The starting design was a 113-residue nanobody that sat across the β-strands and an adjoining loop of its target, a DUF3168 domain-containing protein from Anaerovibrio.

Target sequence: MEILKNVISELKQQLKISVYHHYSPNNRDFPNIVYSVISDTPGLHGDDKELNSNITIRLYVITKDGVYYELQKAINNIMVNLGFSRGQSAELTQDSYKVKTLDFKISI

Starting nanobody: QVQLVESGGGLVQPGRSLRLSCAASGYSGLILLMAWYRQAPGKQRELVASIYIDGLAEYADSVKGRFTISRDNGKNTVYLQMNSLKPEDTAVYYCNVDSSDYWGQGTQVTVSS

Modelled complex:
């Protein structure tokens, strides 16, 4: 998915942090971002022949100190510049880790 | 050291249910993604279901509607509720955390008349 490659590239380059798919490595590289793609378009077959999808990307922003303000602001600016609109967000904690979820939506 | 202990497998008749559990221990760090894989004799290990720390779940097409993945973040434990079991679900089931190279011994599920 070309837009996804653009998202990953821009996040890495502008934020200078690691961006992963599906997992966060067991290391000390914080903050970092893990992303997952959530599609709300029925019938997306994974064949890549479908277009005109409503795409939702969920970013898991992972920190140990729970300080997100400047990072979230930067992420929002990057994603909006790429054509996404902001969706819901939430915070959660597991052990000493703080995770902020940020949803971004685009129609393509 | 990371240890993954799967349990809950067994021999059941078609149409019945099983609930698998997997506890992860010795893992230092956040477990963002937990998953179940299965491997049938002569086949490659395949992803069955995965679940993120916030409950976002994904399923293989072959199990959608029949299997439900869940997790207990306080116990670092992942579950697989398997309903309406079919003979083709027969496999050794493995859990995995964060797409790591760590694997347990798995738990055998056999669906047979």
């Amino acid at each position: 998915m070309e837009i996804l490659k653009n998202v990953i590239s821009e996040l890495k380059q502008q934020l200078k942090i690691s961006v992963y798919h599906h997992y966060s490595p067991n290391n000390r590289d914080f903050p970092n971002i893990v992303y997952s793609v959530i599609s709300d378009t029925p019938g997306l077959h994974g064949d890549d022949k479908e277009l005109n999808s409503n795409i939702t990307i969920r970013l898991y922003v992972i920190t140990k100190d729970g300080v997100y303000y400047e990072l979230q602001k930067a992420i929002n600016n990057i994603m909006v510049n790429l054509g996404f609109s902001r969706g819901q967000s939430a915070e959660l904690t597991q052990d000493s880790y703080k995770v902020k979820t940020l949803d971004f939506k685009i129609s393509i | 050291q990371v240890q993954l202990v799967e349990s809950g497998g067994g021999l059941v008749q078609p149409g019945r249910s099983l609930r698998l559990s997997c506890a992860a221990s010795g893992y230092s760090g956040l477990i963002l993604l937990m998953a179940w894989y299965r491997q049938a004799p002569g086949k490659q290990r395949e992803l069955v279901a995965s679940i993120y720390i916030d409950g976002l779940a994904e399923y293989a097409d072959s199990v959608k509607g029949r299997f439900t993945i869940s997790r207990d973040n306080g116990k670092n434990t992942v579950y697989l509720q398997m309903n309406s079991l079919k003979p083709e679900d027969t496999a050794v089931y493995y859990c995995n955390v964060d797409s790591s190279d760590y694997w347990g011994q798995g738990t055998q599920v056999t669906v047979s008349s």

From CDR1, Leu30 and Leu32 covered a hydrophobic patch that included the target's Val34, Tyr60, Ile62 and Tyr97. From CDR2, Tyr52 and Asp54 met at target Tyr60, and Asp54 formed a salt bridge with target Arg58. CDR3 rested on Tyr23 in the target's loop. Numbering is sequential along each chain and follows no antibody scheme. Binding was never measured, and all structures and effects here came from computational prediction.

## Design 1: position 53

The first design had phenylalanine in place of Ile53, which lay against the target's Leu92 and Gln94. Predicted affinity decreased relative to the start, which remained the working design. The variant could not be placed reliably, so its contacts offered no explanation.

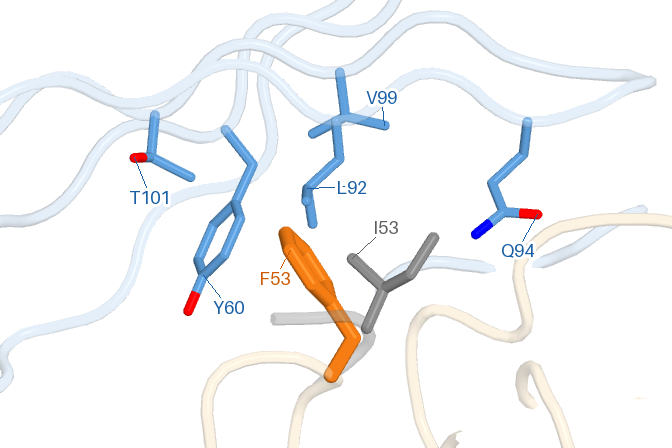
Phenylalanine (orange) in place of Ile53 (gray), with target residues including Leu92 and Gln94 in blue. Only one of the repeated predictions is pictured each time, with dashes for its possible hydrogen bonds; a bond that most other predictions lack is treated as absent in the text.

## Design 2: position 33

Next came tyrosine in place of Leu33, a neighbor of target His22. The replacement was predicted to be favorable, and this became the working design. Tyr33 touched both His22 and Tyr23 of the target, and its backbone hydrogen-bonded to target Ser24. The larger, polar-tipped ring probably suited this loop better.

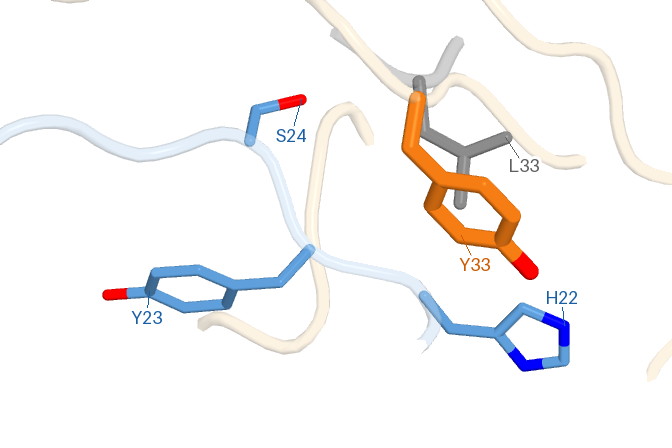
Tyrosine in place of Leu33, with target His22, Tyr23 and Ser24.

## Design 3: position 32

Alanine went in place of Leu32, which contacted the target's Ser24, Val34, Tyr60 and Ile62. Computed binding was down against the working design. The binder shifted, and Ala32 made a backbone hydrogen bond with target His22 but packed only against target Tyr60. A lone methyl group probably covered too little of the patch.

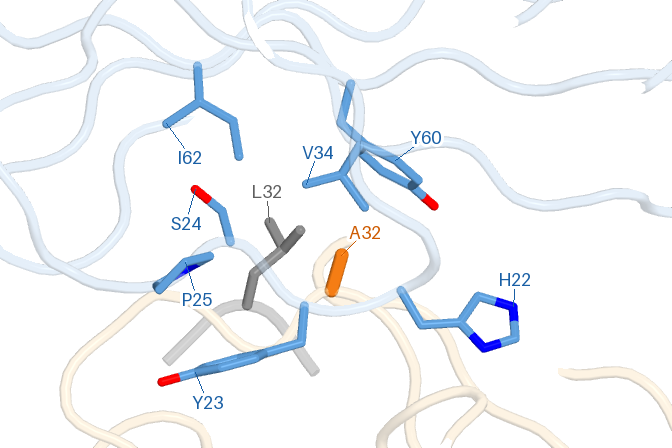
Alanine in place of Leu32, with target His22, Val34, Tyr60 and Ile62.

## Design 4: position 99

This design had tyrosine in place of Ser99, which hydrogen-bonded to the backbone of target His22. It was expected to bind more weakly than the working design. Tyr99 hydrogen-bonded to that histidine and lay against both it and target Tyr23, but CDR1 lost its hydrogen bonds to target Ser24. Accommodating the ring may have disturbed the neighboring fit.

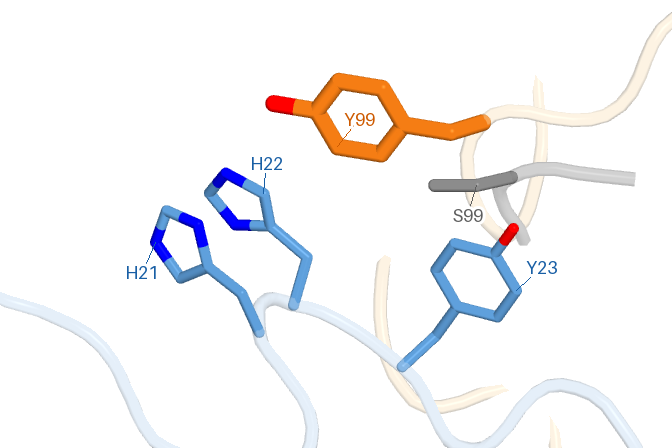
Tyrosine in place of Ser99, with target His21, His22 and Tyr23.

## Design 5: position 32

Serine was tried in place of Leu32, over the target's Val34, Tyr60 and Ile62. Modelled binding was severely impaired relative to the working design. Ser32 kept only the contact with target Val34, and a small polar group was probably a poor match for this hydrophobic surface.

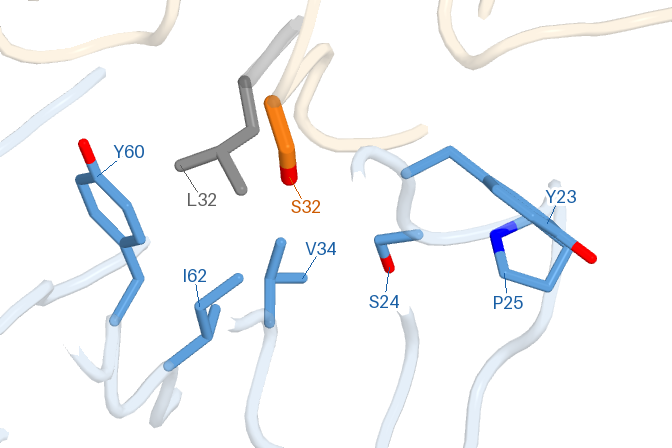
Serine in place of Leu32, with target Val34, Tyr60 and Ile62.

## Design 6: position 52

Asparagine went in place of Tyr52, which touched the target's His22, Ser36 and Tyr60 and hydrogen-bonded to its backbone at Tyr35. Predicted affinity fell far below that of the working design. No dependable complex emerged, but asparagine was plausibly too short to span the same residues.

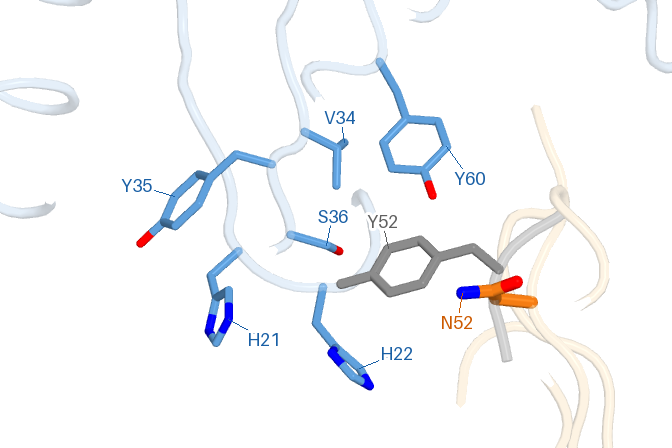
Asparagine in place of Tyr52, with target His22, Tyr35, Ser36 and Tyr60.

## Design 7: position 54

Here asparagine stood in place of Asp54, which paired with target Arg58 and both packed against and hydrogen-bonded to target Tyr60. Compared with the working design, the prediction was strongly unfavorable, and the binder's placement became uncertain. Since asparagine has nearly the same shape, the missing charge was the likely cause.

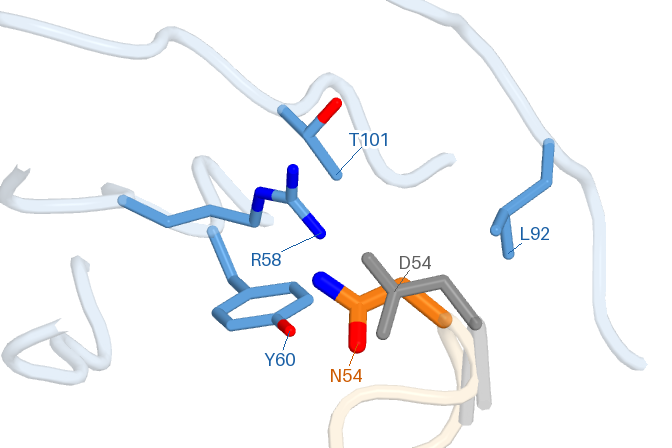
Asparagine in place of Asp54, overlaid on the earlier pose with target Arg58 and Tyr60.

## Design 8: position 54

Glutamine in place of Asp54 offered a longer side chain to the same partners, target Arg58 and Tyr60. Computed binding was far down on the working design, with no trustworthy pose. Extra reach apparently could not substitute for a salt bridge.

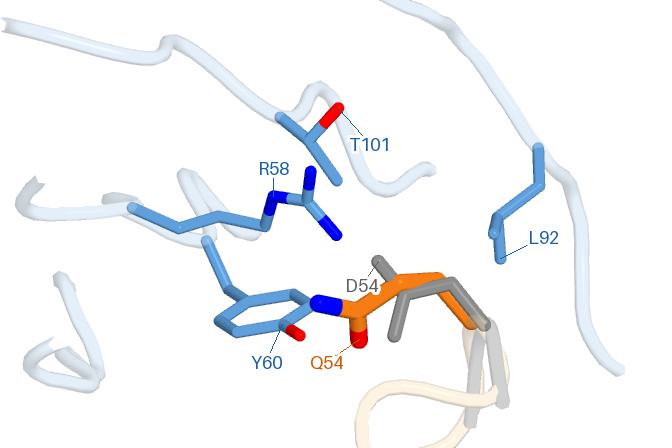
Glutamine in place of Asp54, overlaid on the earlier pose with target Arg58 and Tyr60.

## Design 9: position 30

Tyrosine went in place of Leu30, which nestled against the target's Ile62, Gln94 and Tyr97. Weaker binding than the working design was predicted. Tyr30 kept those contacts, reached target Phe30 and hydrogen-bonded to target Ser24, while other CDR1 residues lost their bonds to that serine. The ring may have fitted only at its neighbors' expense.

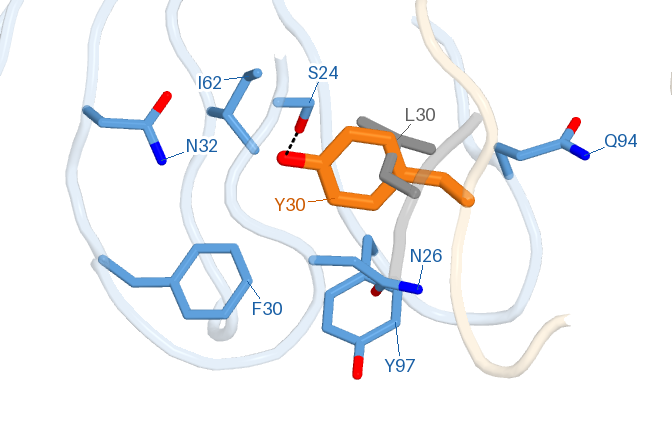
Tyrosine in place of Leu30, with target Ser24, Phe30, Ile62, Gln94 and Tyr97.

## Design 10: position 33

Phenylalanine in place of Tyr33 removed the hydroxyl from the ring lying on target His22 and Tyr23. Predicted binding was impaired relative to the working design. Phe33 touched only the histidine, and the hydrogen bonds to target Ser24 disappeared. The hydroxyl seemed to matter, perhaps indirectly, since Tyr33 had bonded to that serine through its backbone.

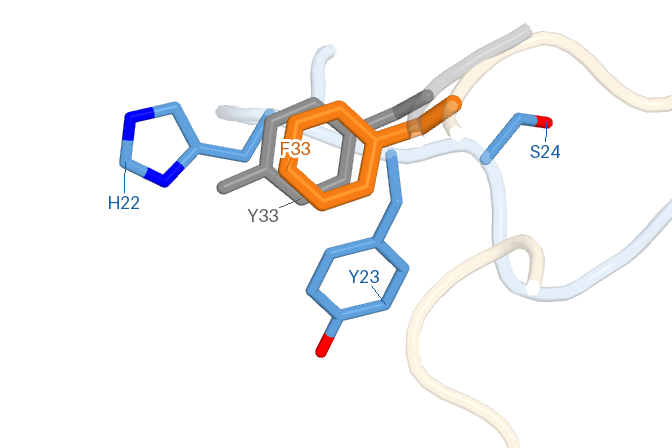
Phenylalanine in place of Tyr33, with target His22, Tyr23 and Ser24.

## Design 11: position 56

This design had glycine in place of Leu56, which covered target Ile38. Modelled affinity decreased sharply from the working design, and no clear binding mode remained. Glycine probably gave up the hydrophobic contact and may also have loosened CDR2.

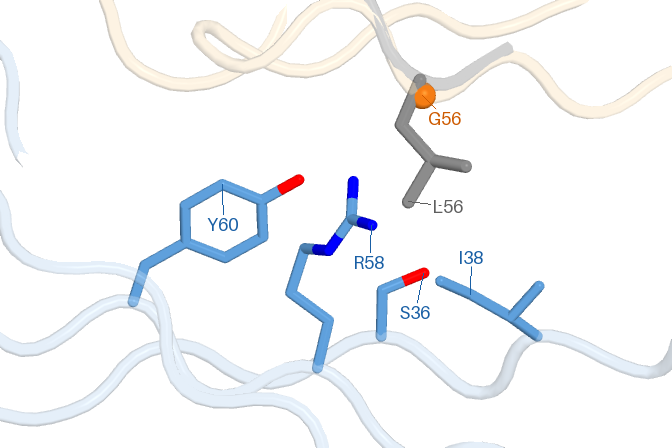
Glycine in place of Leu56, overlaid on the earlier pose with target Ser36, Ile38, Arg58 and Tyr60.

## Design 12: position 54

Glycine in place of Asp54 removed the side chain that engaged target Arg58 and Tyr60. It was computed to be highly unfavorable against the working design, and the pose was again unreliable. Three neutral residues of different sizes had now fared alike, which pointed to a need for the carboxylate.

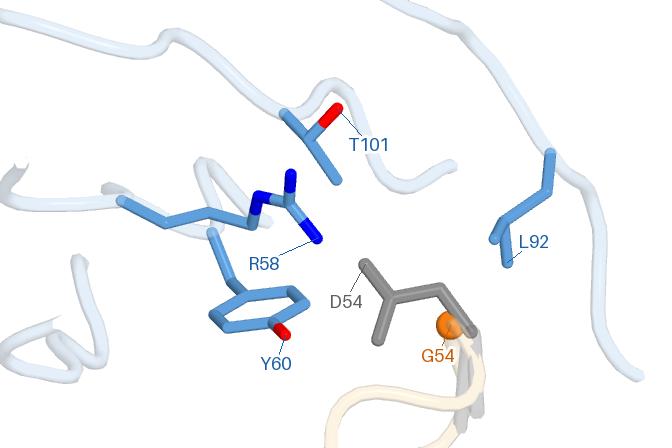
Glycine in place of Asp54, overlaid on the earlier pose with target Arg58 and Tyr60.

## Design 13: position 30

Proline went in place of Leu30, beside the target's Ile62, Gln94 and Tyr97. Predicted binding was down against the working design. The binder moved, and Pro30 gained contacts with target Arg28 and Phe30 but left target Ile62. Proline's short, constrained ring probably reshaped CDR1 and filled the site less well.

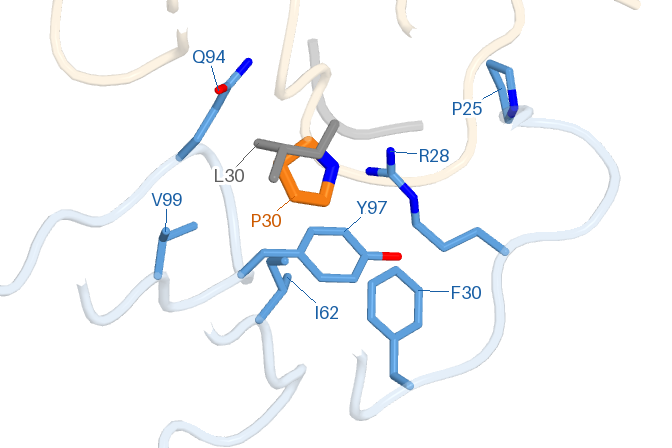
Proline in place of Leu30, with target Arg28, Phe30, Ile62, Gln94 and Tyr97.

## Design 14: position 29

Leucine was tried in place of Gly29, which only grazed the target's Pro25, Asn26 and Tyr97. The variant was expected to bind less tightly than the working design. Leu29 rested on target Pro25, but the pose shifted and binder Leu32 lost target Ile62. There was probably little room for a side chain here.

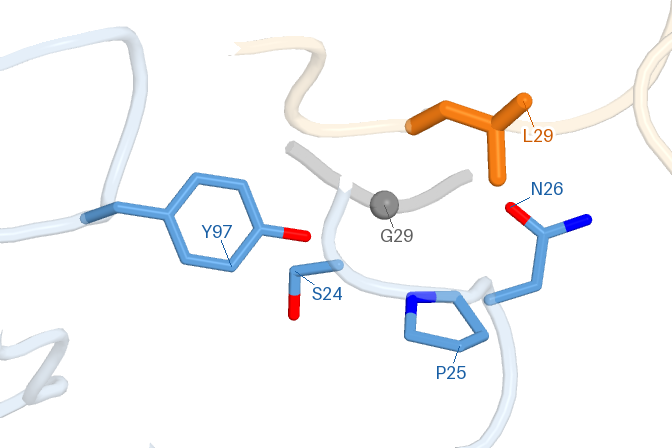
Leucine in place of Gly29, with target Ser24, Pro25, Asn26 and Tyr97.

## Design 15: position 52

Histidine in place of Tyr52 changed the ring that contacted the target's His22, Tyr35, Ser36 and Tyr60. Modelled binding was impaired compared with the working design. In an altered pose, His52 touched target Ile38 and hydrogen-bonded to target Tyr60. The smaller ring seemed to do part of tyrosine's job, consistent with a milder loss than for asparagine.

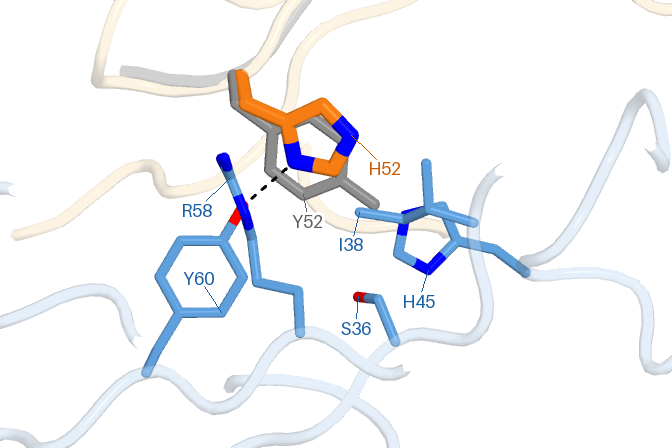
Histidine in place of Tyr52, with the old binder overlaid on the new pose near target Ser36, Ile38 and Tyr60.

## Design 16: position 32

Valine went in place of Leu32, which contacted the target's Ser24, Val34, Tyr60 and Ile62. Predicted affinity increased over the working design, and the replacement was carried forward with Tyr33. The binder resettled, with Val32 still on target Val34 and Tyr60 and now paired backbone to backbone with target His22. Earlier bonds to target Ser24 were lost, while binder Ser28 gained bonds to target Tyr23 and Pro25. Alanine had made the same backbone pairing, so valine was probably small enough to allow it yet large enough to keep the hydrophobic packing.

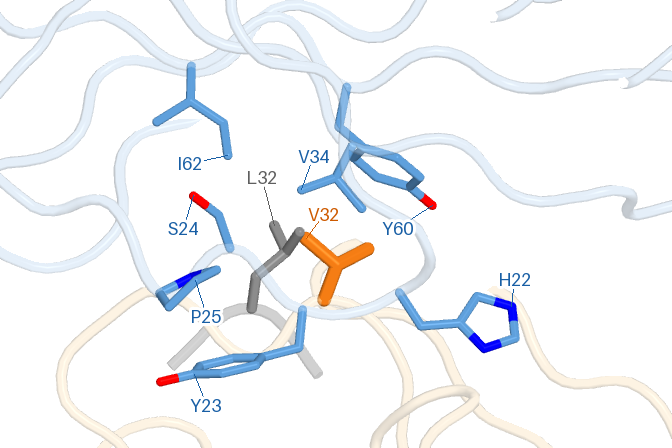
Valine in place of Leu32, with target His22, Val34, Tyr60 and Ile62.

## Design 17: position 31

This design had tyrosine in place of Ile31, which leaned on target Tyr23. The prediction was unfavorable relative to the new working design. Tyr31 kept that contact, but binder Ser28 lost hydrogen bonds to target Pro25 and Asn27, as did binder Asp54 to target Tyr60. The added bulk may have nudged both CDRs out of position.

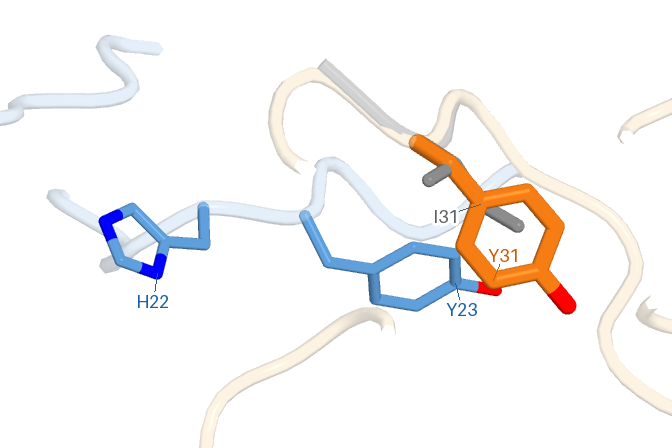
Tyrosine in place of Ile31, with target His22 and Tyr23.

## Design 18: position 58

Phenylalanine went in place of the binder's Glu58, which scarcely reached target Ile38 and Ser39. Computed binding was up on the working design, and the replacement was kept. Phe58 packed against target Ile38, and binder Ser99 gained contact with target Tyr23. A nonpolar ring probably suited the isoleucine better than a carboxylate had, extending the cover given by binder Leu56.

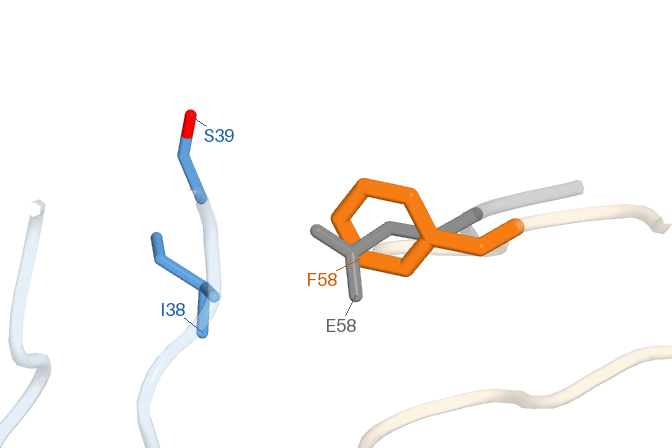
Phenylalanine in place of Glu58, with target Ile38 and Ser39.

## Design 19: position 29

Leucine in place of Gly29 was tried again, with the glycine now brushing the target's Tyr23, Ser24, Pro25 and Tyr97. Predicted binding was greatly impaired relative to the working design. Leu29 packed against target Tyr23 and Pro25, but binder Ser28 lost hydrogen bonds to both, and binder Tyr27 came off target Tyr23. The side chain probably wedged apart two closely fitted loops.

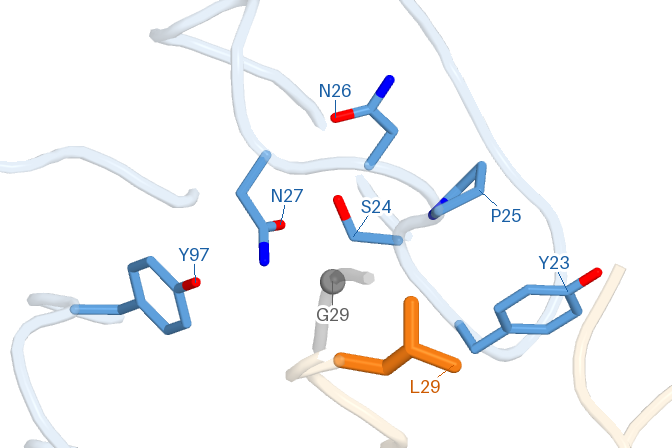
Leucine in place of Gly29, with target Tyr23, Ser24, Pro25 and Tyr97.

## The final design and what the target wants

Design 18 was the best overall, with tyrosine in place of Leu33, valine in place of Leu32 and phenylalanine in place of Glu58. It was predicted to bind far better than the start, through a confidently modelled interface.

Final nanobody: QVQLVESGGGLVQPGRSLRLSCAASGYSGLIVYMAWYRQAPGKQRELVASIYIDGLAFYADSVKGRFTISRDNGKNTVYLQMNSLKPEDTAVYYCNVDSSDYWGQGTQVTVSS

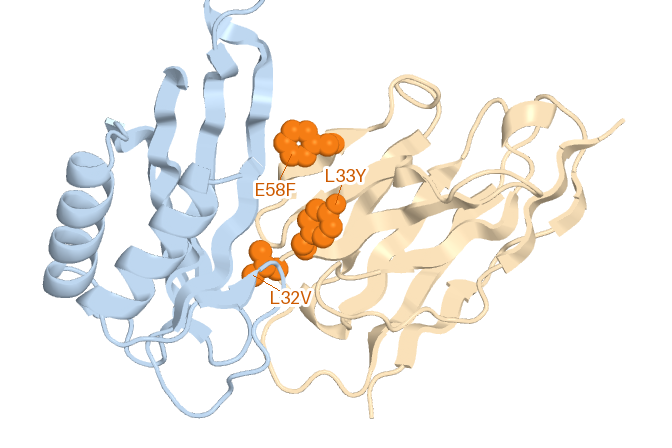
The final complex, with the target pale blue, the binder pale orange and side chains that differ from the start as orange spheres.

Along the target's loop, the predictions favored a CDR1 that lay close enough for backbone pairing with target His22 and Ser24. That meant glycine at binder position 29, aliphatic residues at 30 and 31, a compact valine at 32 and tyrosine at 33. Over the strands, they favored tyrosine at binder position 52, isoleucine at 53, a negatively charged aspartate at 54 facing target Arg58, and hydrophobic side chains at 56 and 58 around target Ile38.

The predictions argued most strongly against neutralizing binder Asp54, removing the side chain at 56, putting small polar residues at 32 or 52, and crowding position 29. Aromatic replacements at 30, 31, 53 and 99 were also disfavored, even where the new ring gained contacts of its own.